The binder covered a largely helical surface of a Roseovarius protein containing a DNA mimic DMP19 C-terminal domain. This surface mixed exposed aromatic and aliphatic side chains with asparagines and charged groups. All structures and binding effects described here were computed, not measured.

Target sequence: MNLPDDPWNRFVLRAVEEAPQIEAEKPLYALFWYQSEVNNGGHLQYFLNVTEPGEWHIAVDAARSIGQDEVAANLAQAVALWESVEHRAPNTTEEFVDEALEDEFGHFDRKFYELEGPFRQAFENAIE

Starting binder, a 92-residue minibinder: MNIFGKSPREYAKMSPEELKEEIEKQLSELIEIFHPELKEPAEELIEESNALVEEYKEKGDEIIVKAILFLTLLAIGEIAGKILFNIIEKRR

The predicted pose of the binder on its target:
Amino acid sequence: MNLPDDPWNRFVLRAVEEAPQIEAEKPLYALFWYQSEVNNGGHLQYFLNVTEPGEWHIAVDAARSIGQDEVAANLAQAVALWESVEHRAPNTTEEFVDEALEDEFGHFDRKFYELEGPFRQAFENAIE
Amino acid sequence: MNIFGKSPREYAKMSPEELKEEIEKQLSELIEIFHPELKEPAEELIEESNALVEEYKEKGDEIIVKAILFLTLLAIGEIAGKILFNIIEKRR
């Protein structure tokens, strides 16, 4: 088992240790949470679960800083859409699924999945 | 909020025992509600996770055990998320 030797796994270990994260790593963790939420439930889930709007601006800047301009532009455009319309938080999983099926953010989700391979490579290079 | 009612950030704050309970819950929901044909891949993921957990539990590496369980929940969530995405794509 080489769990601690893999840069991705070491990065994850720090996320679950509950110790204060190093300030210099905060942009990369904002980006980590972004990709985790989108892979879990799309941009709709990401926006519903991020409690501080400043975090998604940090994630945009972080994506750009690792050379992933298309990911950054995609997220920035999704943020603009999220901010252009008032959204109500769903109270149940069924309400969340119903809202996701309206496909408001589908364009951005599709583009993220198309970009994910190169994105993951760039992210892993940045955390080495 | 995700399909299972929790977010990735919540997993990072859960104990190993809570993570194990959540994995069992989400596996049951994934199989029974979303896609029964995904039972074998989900069971393979859990089997691999349990083997790794047992190895590091015997070594006393509780933080690594937590990390394995956390990654397992993220993988389950990705399966569920991709199923939802594919449902949406088929409706277009």

Every mutation was made in the binder, on the best design so far, and each candidate was compared with that design.

## Candidate 1: G77H, E89Y

Binder Gly77 grazed target Asn39 and Asn40, while Glu89 formed a salt bridge with target Arg110. The predicted outcome was a loss of affinity. His77 hydrogen-bonded to Asn40 and Tyr89 packed against Arg110, probably a poor exchange for the charge pair.

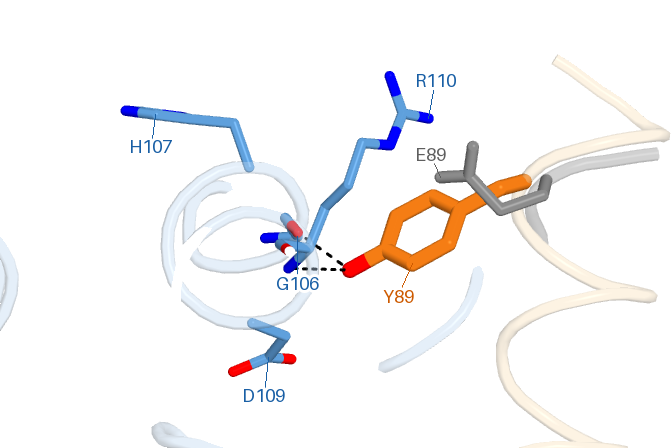
E89Y near Arg110, with the old side chain gray, the new one orange and target residues blue. Only one of the repeated predictions is pictured each time, with dashes for its possible hydrogen bonds; the description keeps to bonds found in a majority of the models.

## Candidate 2: L84M

Binder Leu84 lightly touched target Val97, Ala100 and Leu101. The modelled complex bound about as tightly as the best design so far. Met84 settled against Val97, apparently an even swap of hydrophobic side chains.

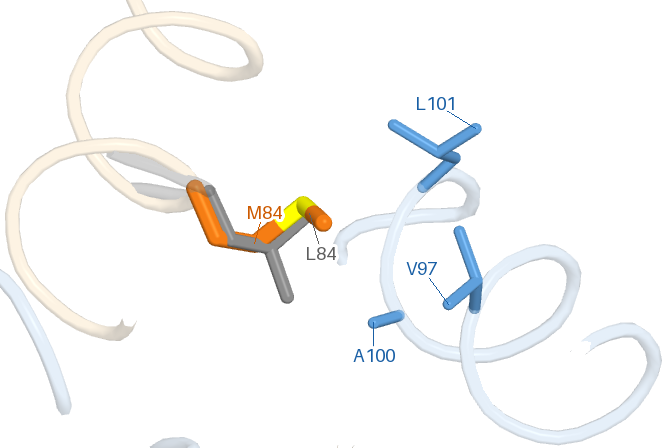
L84M beside target Val97, Ala100 and Leu101.

## Candidate 3: E55S

Binder Glu55 had no steady target contact. The variant was predicted to keep roughly the same affinity. Ser55 made none either, which likely explained the indifference.

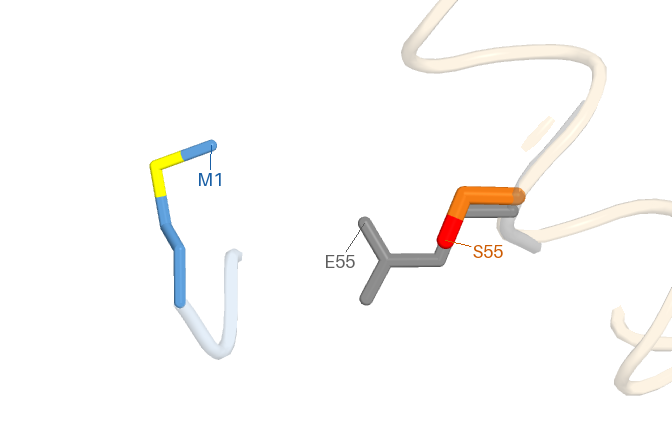
E55S near target Met1.

## Candidate 4: P8L

Binder Pro8, in the first helix, packed against target Trp33, Ser36, Glu37 and Asn40. We would expect much stronger binding from this variant, and P8L was carried forward. Leu8 kept all but the Asn40 contact and added a backbone hydrogen bond to Glu37. Unlike proline, leucine has a backbone NH to donate, which may have helped alongside its hydrophobic fit against Trp33.

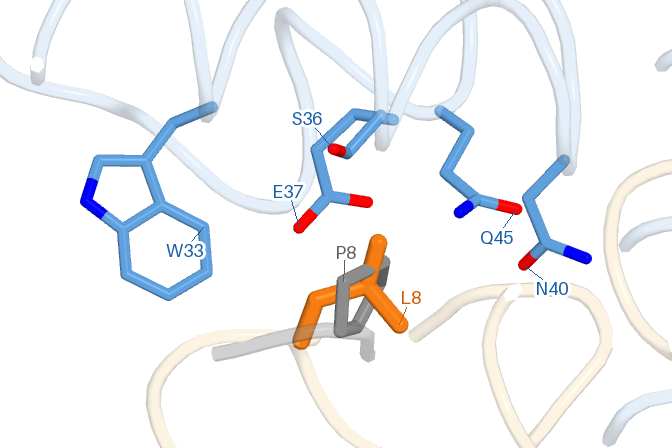
P8L among target Trp33, Ser36, Glu37 and Asn40.

## Candidate 5: I3L, L8P, R9S

Binder Ile3 touched target Asn40 and Phe96, its backbone bonding to Gln45 and Thr93. Leu8 held its new site, and Arg9 lay against target Trp33 and paired with target Glu55. The prediction was a drop in affinity. Leu3 retained only Asn40, Pro8 only Trp33, and Ser9 nothing steady. Restoring proline probably contributed.

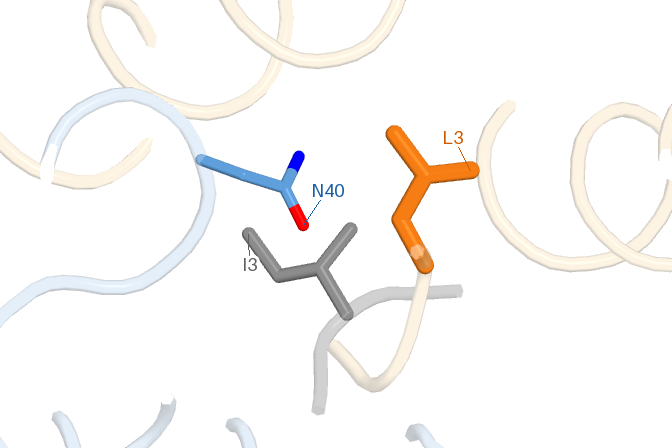
I3L near target Asn40, with the old binder overlaid on the new pose.

## Candidate 6: L84Y, I88E

Binder Leu84 skirted the target's hydrophobic patch around Val97, and Ile88 packed on target Leu101 and Asp103. The complex was predicted to bind far less tightly. Tyr84 reached Val97 and Leu101, but Glu88 lost steady contact. A carboxylate plausibly suited neither the leucine nor the aspartate, although tyrosine's bulk could also have mattered.

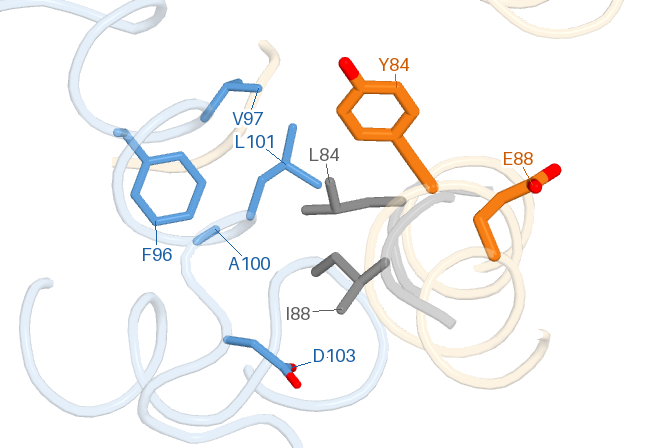
L84Y and I88E near target Val97, Leu101 and Asp103.

## Candidate 7: I3M, R9Q, L52K

Binder Ile3 rested on target Asn40 and Phe96, Arg9 engaged target Trp33 and Glu55, and Leu52 brushed target Met1 and Leu3. The variant was predicted to gain affinity, and all three mutations were kept. Met3 preserved the packing, Gln9 stayed on Trp33 without the salt bridge, and Lys52 reached target Asn2. Binder Ile33 and Phe34 also met target Glu94 and Val97, respectively. Broader coverage may have helped, but no single mutation could be credited.

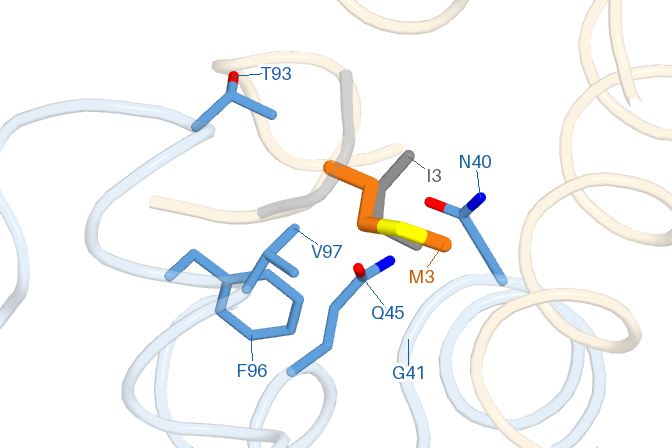
I3M among target Asn40, Gln45, Thr93 and Phe96.

## Candidate 8: L8M, G77N, E89K

Binder Leu8 sat against target Trp33, Gly77 made a backbone hydrogen bond to target Asn40, and Glu89 paired with target Arg110. Expected binding was far weaker than for the best design so far. Met8 retained leucine's contacts and Asn77 added a hydrogen bond to Asn40, but Lys89 had no steady partner. The charge reversal beside Arg110 was the likeliest cause.

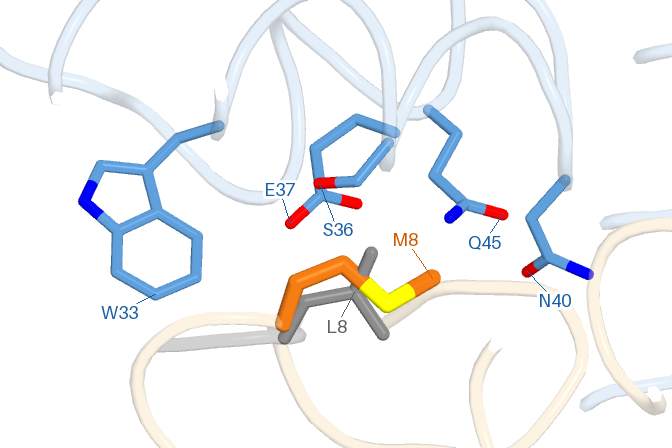
L8M beside target Trp33, Ser36, Glu37 and Asn40.

## Candidate 9: I87D, R92T

Binder Ile87 grazed target Leu101, while Arg92 paired with target Asp103 close to the like-charged Arg110. The calculation pointed to a loss of affinity. Both new residues made only glancing contact. Placing a charge near Leu101, or leaving Asp103 without a close partner, could have been responsible.

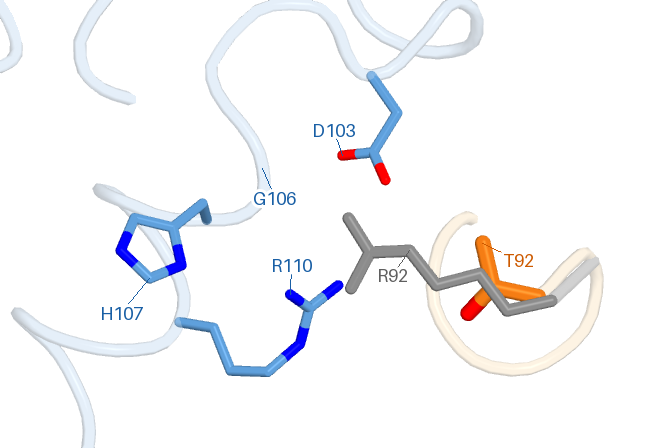
R92T near target Asp103 and Arg110.

## Candidate 10: R91L

Binder Arg91 packed against target Leu101. The modelled complex held about as tightly as before. Leu91 hardly reached Leu101, suggesting that this contact contributed little.

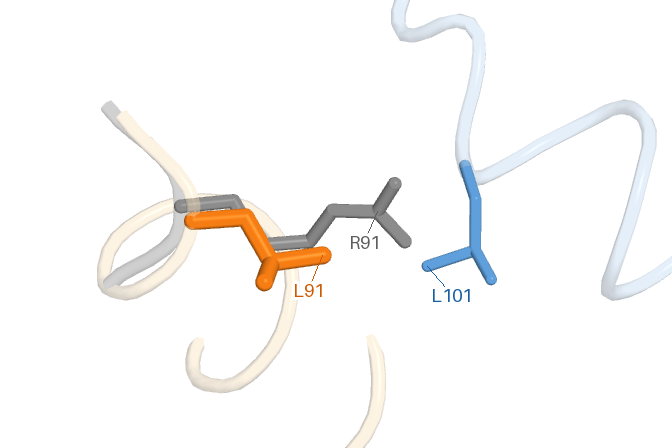
R91L beside target Leu101.

## Candidate 11: A80G, E89A

Binder Ala80 lightly touched target Asn40, and Glu89 bridged to target Arg110. The variant was predicted to lose much affinity. Gly80 remained marginal and Ala89 made no steady contact. The missing salt bridge again offered an explanation, though glycine might also have destabilized the helix.

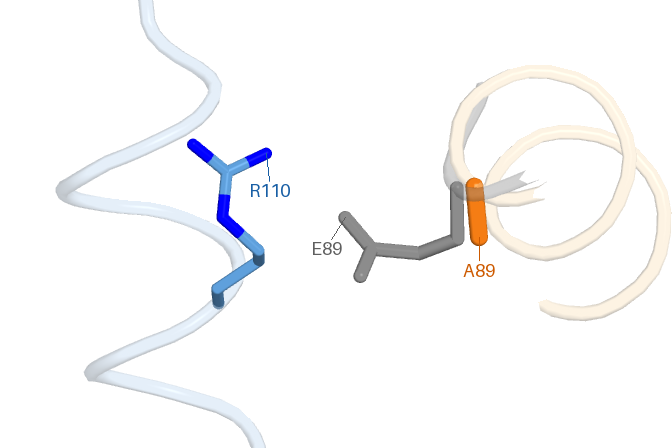
E89A opposite target Arg110.

## Candidate 12: M3F, Q26T

Binder Met3 lay on target Asn40 and Phe96, and Gln26 brushed target Thr93. We would expect weaker binding here. Phe3 added contacts with target Gly41, Val97 and Thr93, while Thr26 had no steady partner. Binder Met1 and Asn2 lost some packing, but the contacts did not clearly explain the decline.

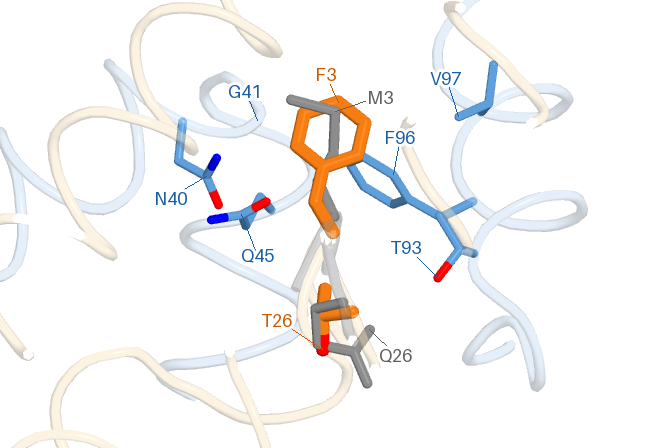
M3F and Q26T near target Asn40, Thr93, Phe96 and Val97.

## Candidate 13: R92Y

Binder Arg92 formed a salt bridge with target Asp103, near target Arg110. The predicted outcome was essentially unchanged affinity. Tyr92 packed on Asp103 and hydrogen-bonded to the backbone of target Leu101. These contacts, with relief of charge repulsion, perhaps offset the lost bridge.

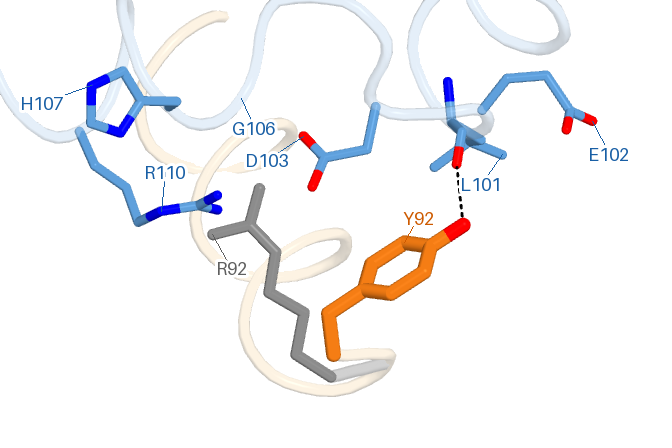
R92Y among target Leu101, Asp103 and Arg110.

## Candidate 14: L8Y, L74W

Binder Leu8 contacted target Trp33, Ser36 and Glu37, while Leu74 grazed target Trp8, Phe32 and Ser36. The modelled complex bound much less tightly. Trp74 engaged Trp8 and Ser36, but Tyr8 left Ser36 and Glu37 for a site around target Ala15 and Tyr29. The larger rings may have forced a less favorable pose.

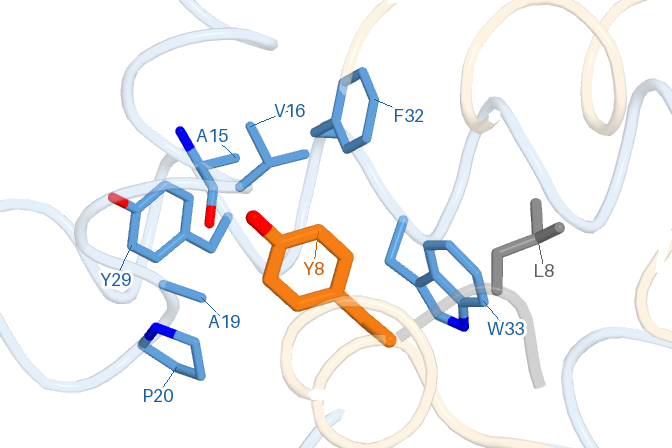
L8Y near target Ala15, Tyr29 and Trp33, with the old binder overlaid on the new pose.

## Candidate 15: I63V, I88M

Binder Ile63 brushed target Leu13, Val16 and Glu17, and Ile88 packed on target Leu101 and Asp103. The variant was predicted to hold its affinity. Val63 rested against Leu13 and Glu17, and Met88 still covered Leu101. Preserving hydrophobic character seemed sufficient, even though binder Arg92 lost its salt bridge.

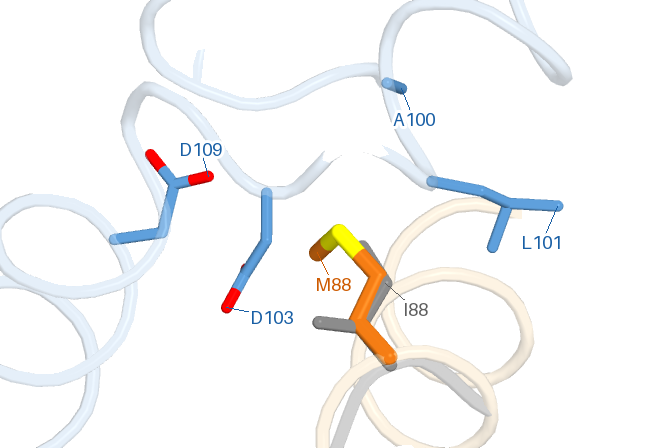
I88M near target Ala100, Leu101 and Asp103.

## Candidate 16: N2F, S7R

Binder Asn2 touched target Gln45 and Asn49, and Ser7 also touched Asn49. Binding was expected to be weaker. Arg7 paired with target Glu55, while Phe2 occupied target Asn40, Gly41 and Phe96. Binder Met3 lost its Asn40 contact and its bond to Gln45, so rearranging this loop may have cost more than it gained.

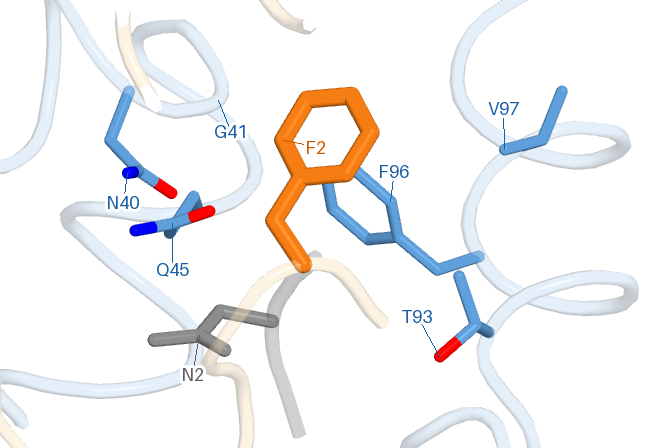
N2F near target Asn40, Gly41 and Phe96, with the old binder overlaid on the new pose.

## Candidate 17: Q9K, A12V

Binder Gln9 packed on target Trp33, and Ala12 grazed target Ala15, Val16 and Trp33. The prediction was no real change in affinity. Lys9 restored the salt bridge to target Glu55, and Val12 packed against alanine's former neighbors. The exposed charge pair perhaps gained little over hydration by water.

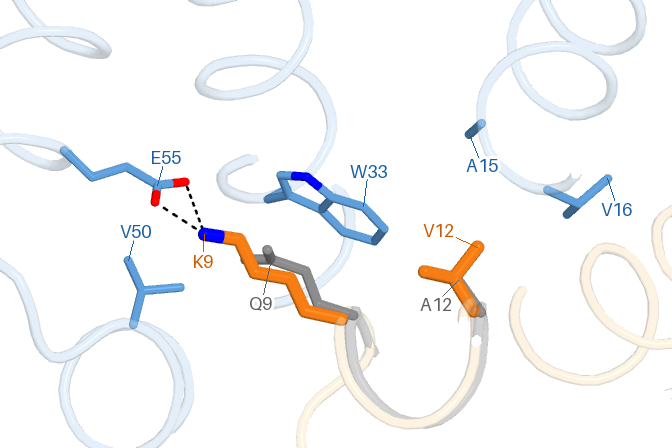
Q9K and A12V near target Val16, Trp33 and Glu55.

## Candidate 18: L8H, Q9V

Binder Leu8 and Gln9 both lay against target Trp33, with Leu8 also engaging Ser36 and Glu37. The complex was computed to bind far less tightly. His8 kept Trp33 but shifted to hydrogen-bond with target Tyr29 and Glu55, and Val9 lost steady contact. As with tyrosine, leaving the Ser36 and Glu37 site was probably costly.

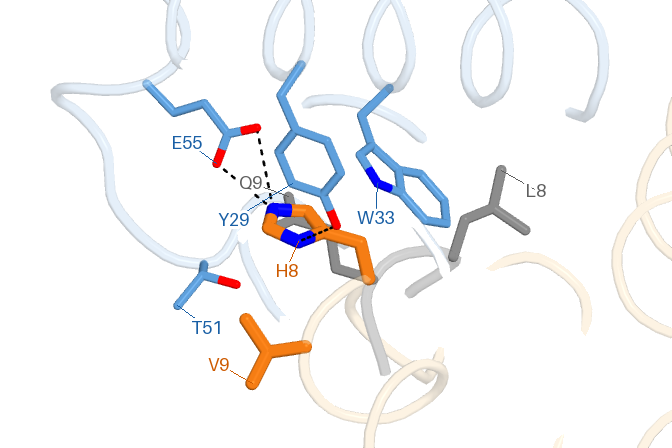
L8H and Q9V near target Tyr29, Trp33 and Glu55, with the old binder overlaid on the new pose.

## Candidate 19: N2G, G81S

Binder Asn2 packed on target Gln45 and Asn49, while Gly81 only brushed target Asn39, Asn40 and Tyr113. The variant was predicted to gain affinity, and both mutations were kept. Ser81 hydrogen-bonded to the Asn39 backbone and packed on Asn40. Gly2 made little contact, but binder Met1 regained a backbone bond to Asn49. A small hydroxyl and a more flexible loop could each have helped.

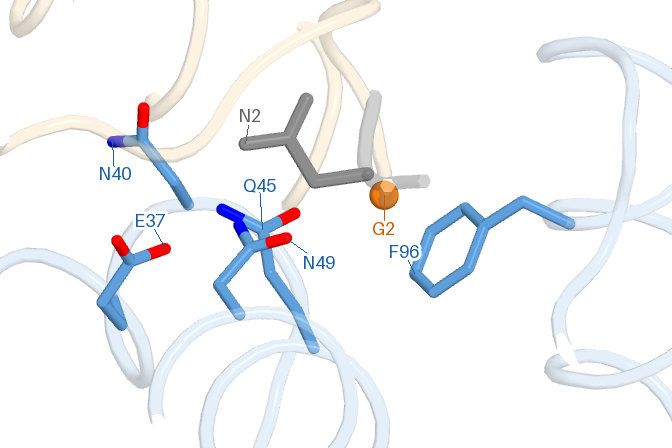
N2G near target Asn40, Gln45 and Asn49.

## The resulting design

Candidate 19 was the best overall, carrying N2G, I3M, P8L, R9Q, L52K and G81S. Its interface was modelled with confidence, and its predicted binding was far stronger than that of the starting design.

Final sequence: MGMFGKSLQEYAKMSPEELKEEIEKQLSELIEIFHPELKEPAEELIEESNAKVEEYKEKGDEIIVKAILFLTLLAIGEIASKILFNIIEKRR

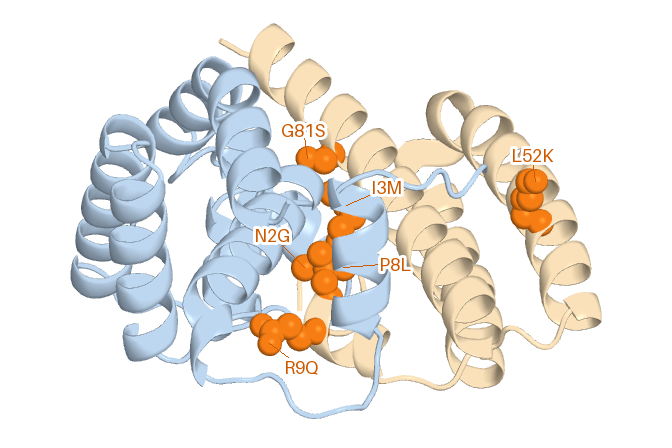
The whole final complex, with the target pale blue, the binder pale orange and side chains that differ from the start as orange spheres.

## What this target wants

The predictions favored leucine at binder position 8, against target Trp33 and with its backbone bonded to Glu37. This was the only gain isolated to one mutation. Proline did worse, as did candidates with tyrosine or histidine there. Position 9 suited a side chain long enough to reach Trp33, without needing a charge.

On the binder's third helix, the predictions favored glutamate at 89 opposite target Arg110. Every candidate replacing it fared worse, although each carried other mutations. Positions 84, 87 and 88 appeared to want aliphatic side chains near target Leu101, and candidates placing acids at 87 or 88 declined. Binder Lys66, Phe70 and Phe85 also carried contacts, to target Val16, Trp33 and Tyr113 respectively, but were never varied. Positions 55, 91 and 92 each tolerated a substitution.

Around target Asn39, Asn40 and Gln45, the favored combination was a small serine at binder position 81 and a flexible loop with Gly2 and Met3. Candidates with phenylalanine at 2 or 3 made new contacts yet lost predicted affinity, so the calculations argued against adding bulk to that loop.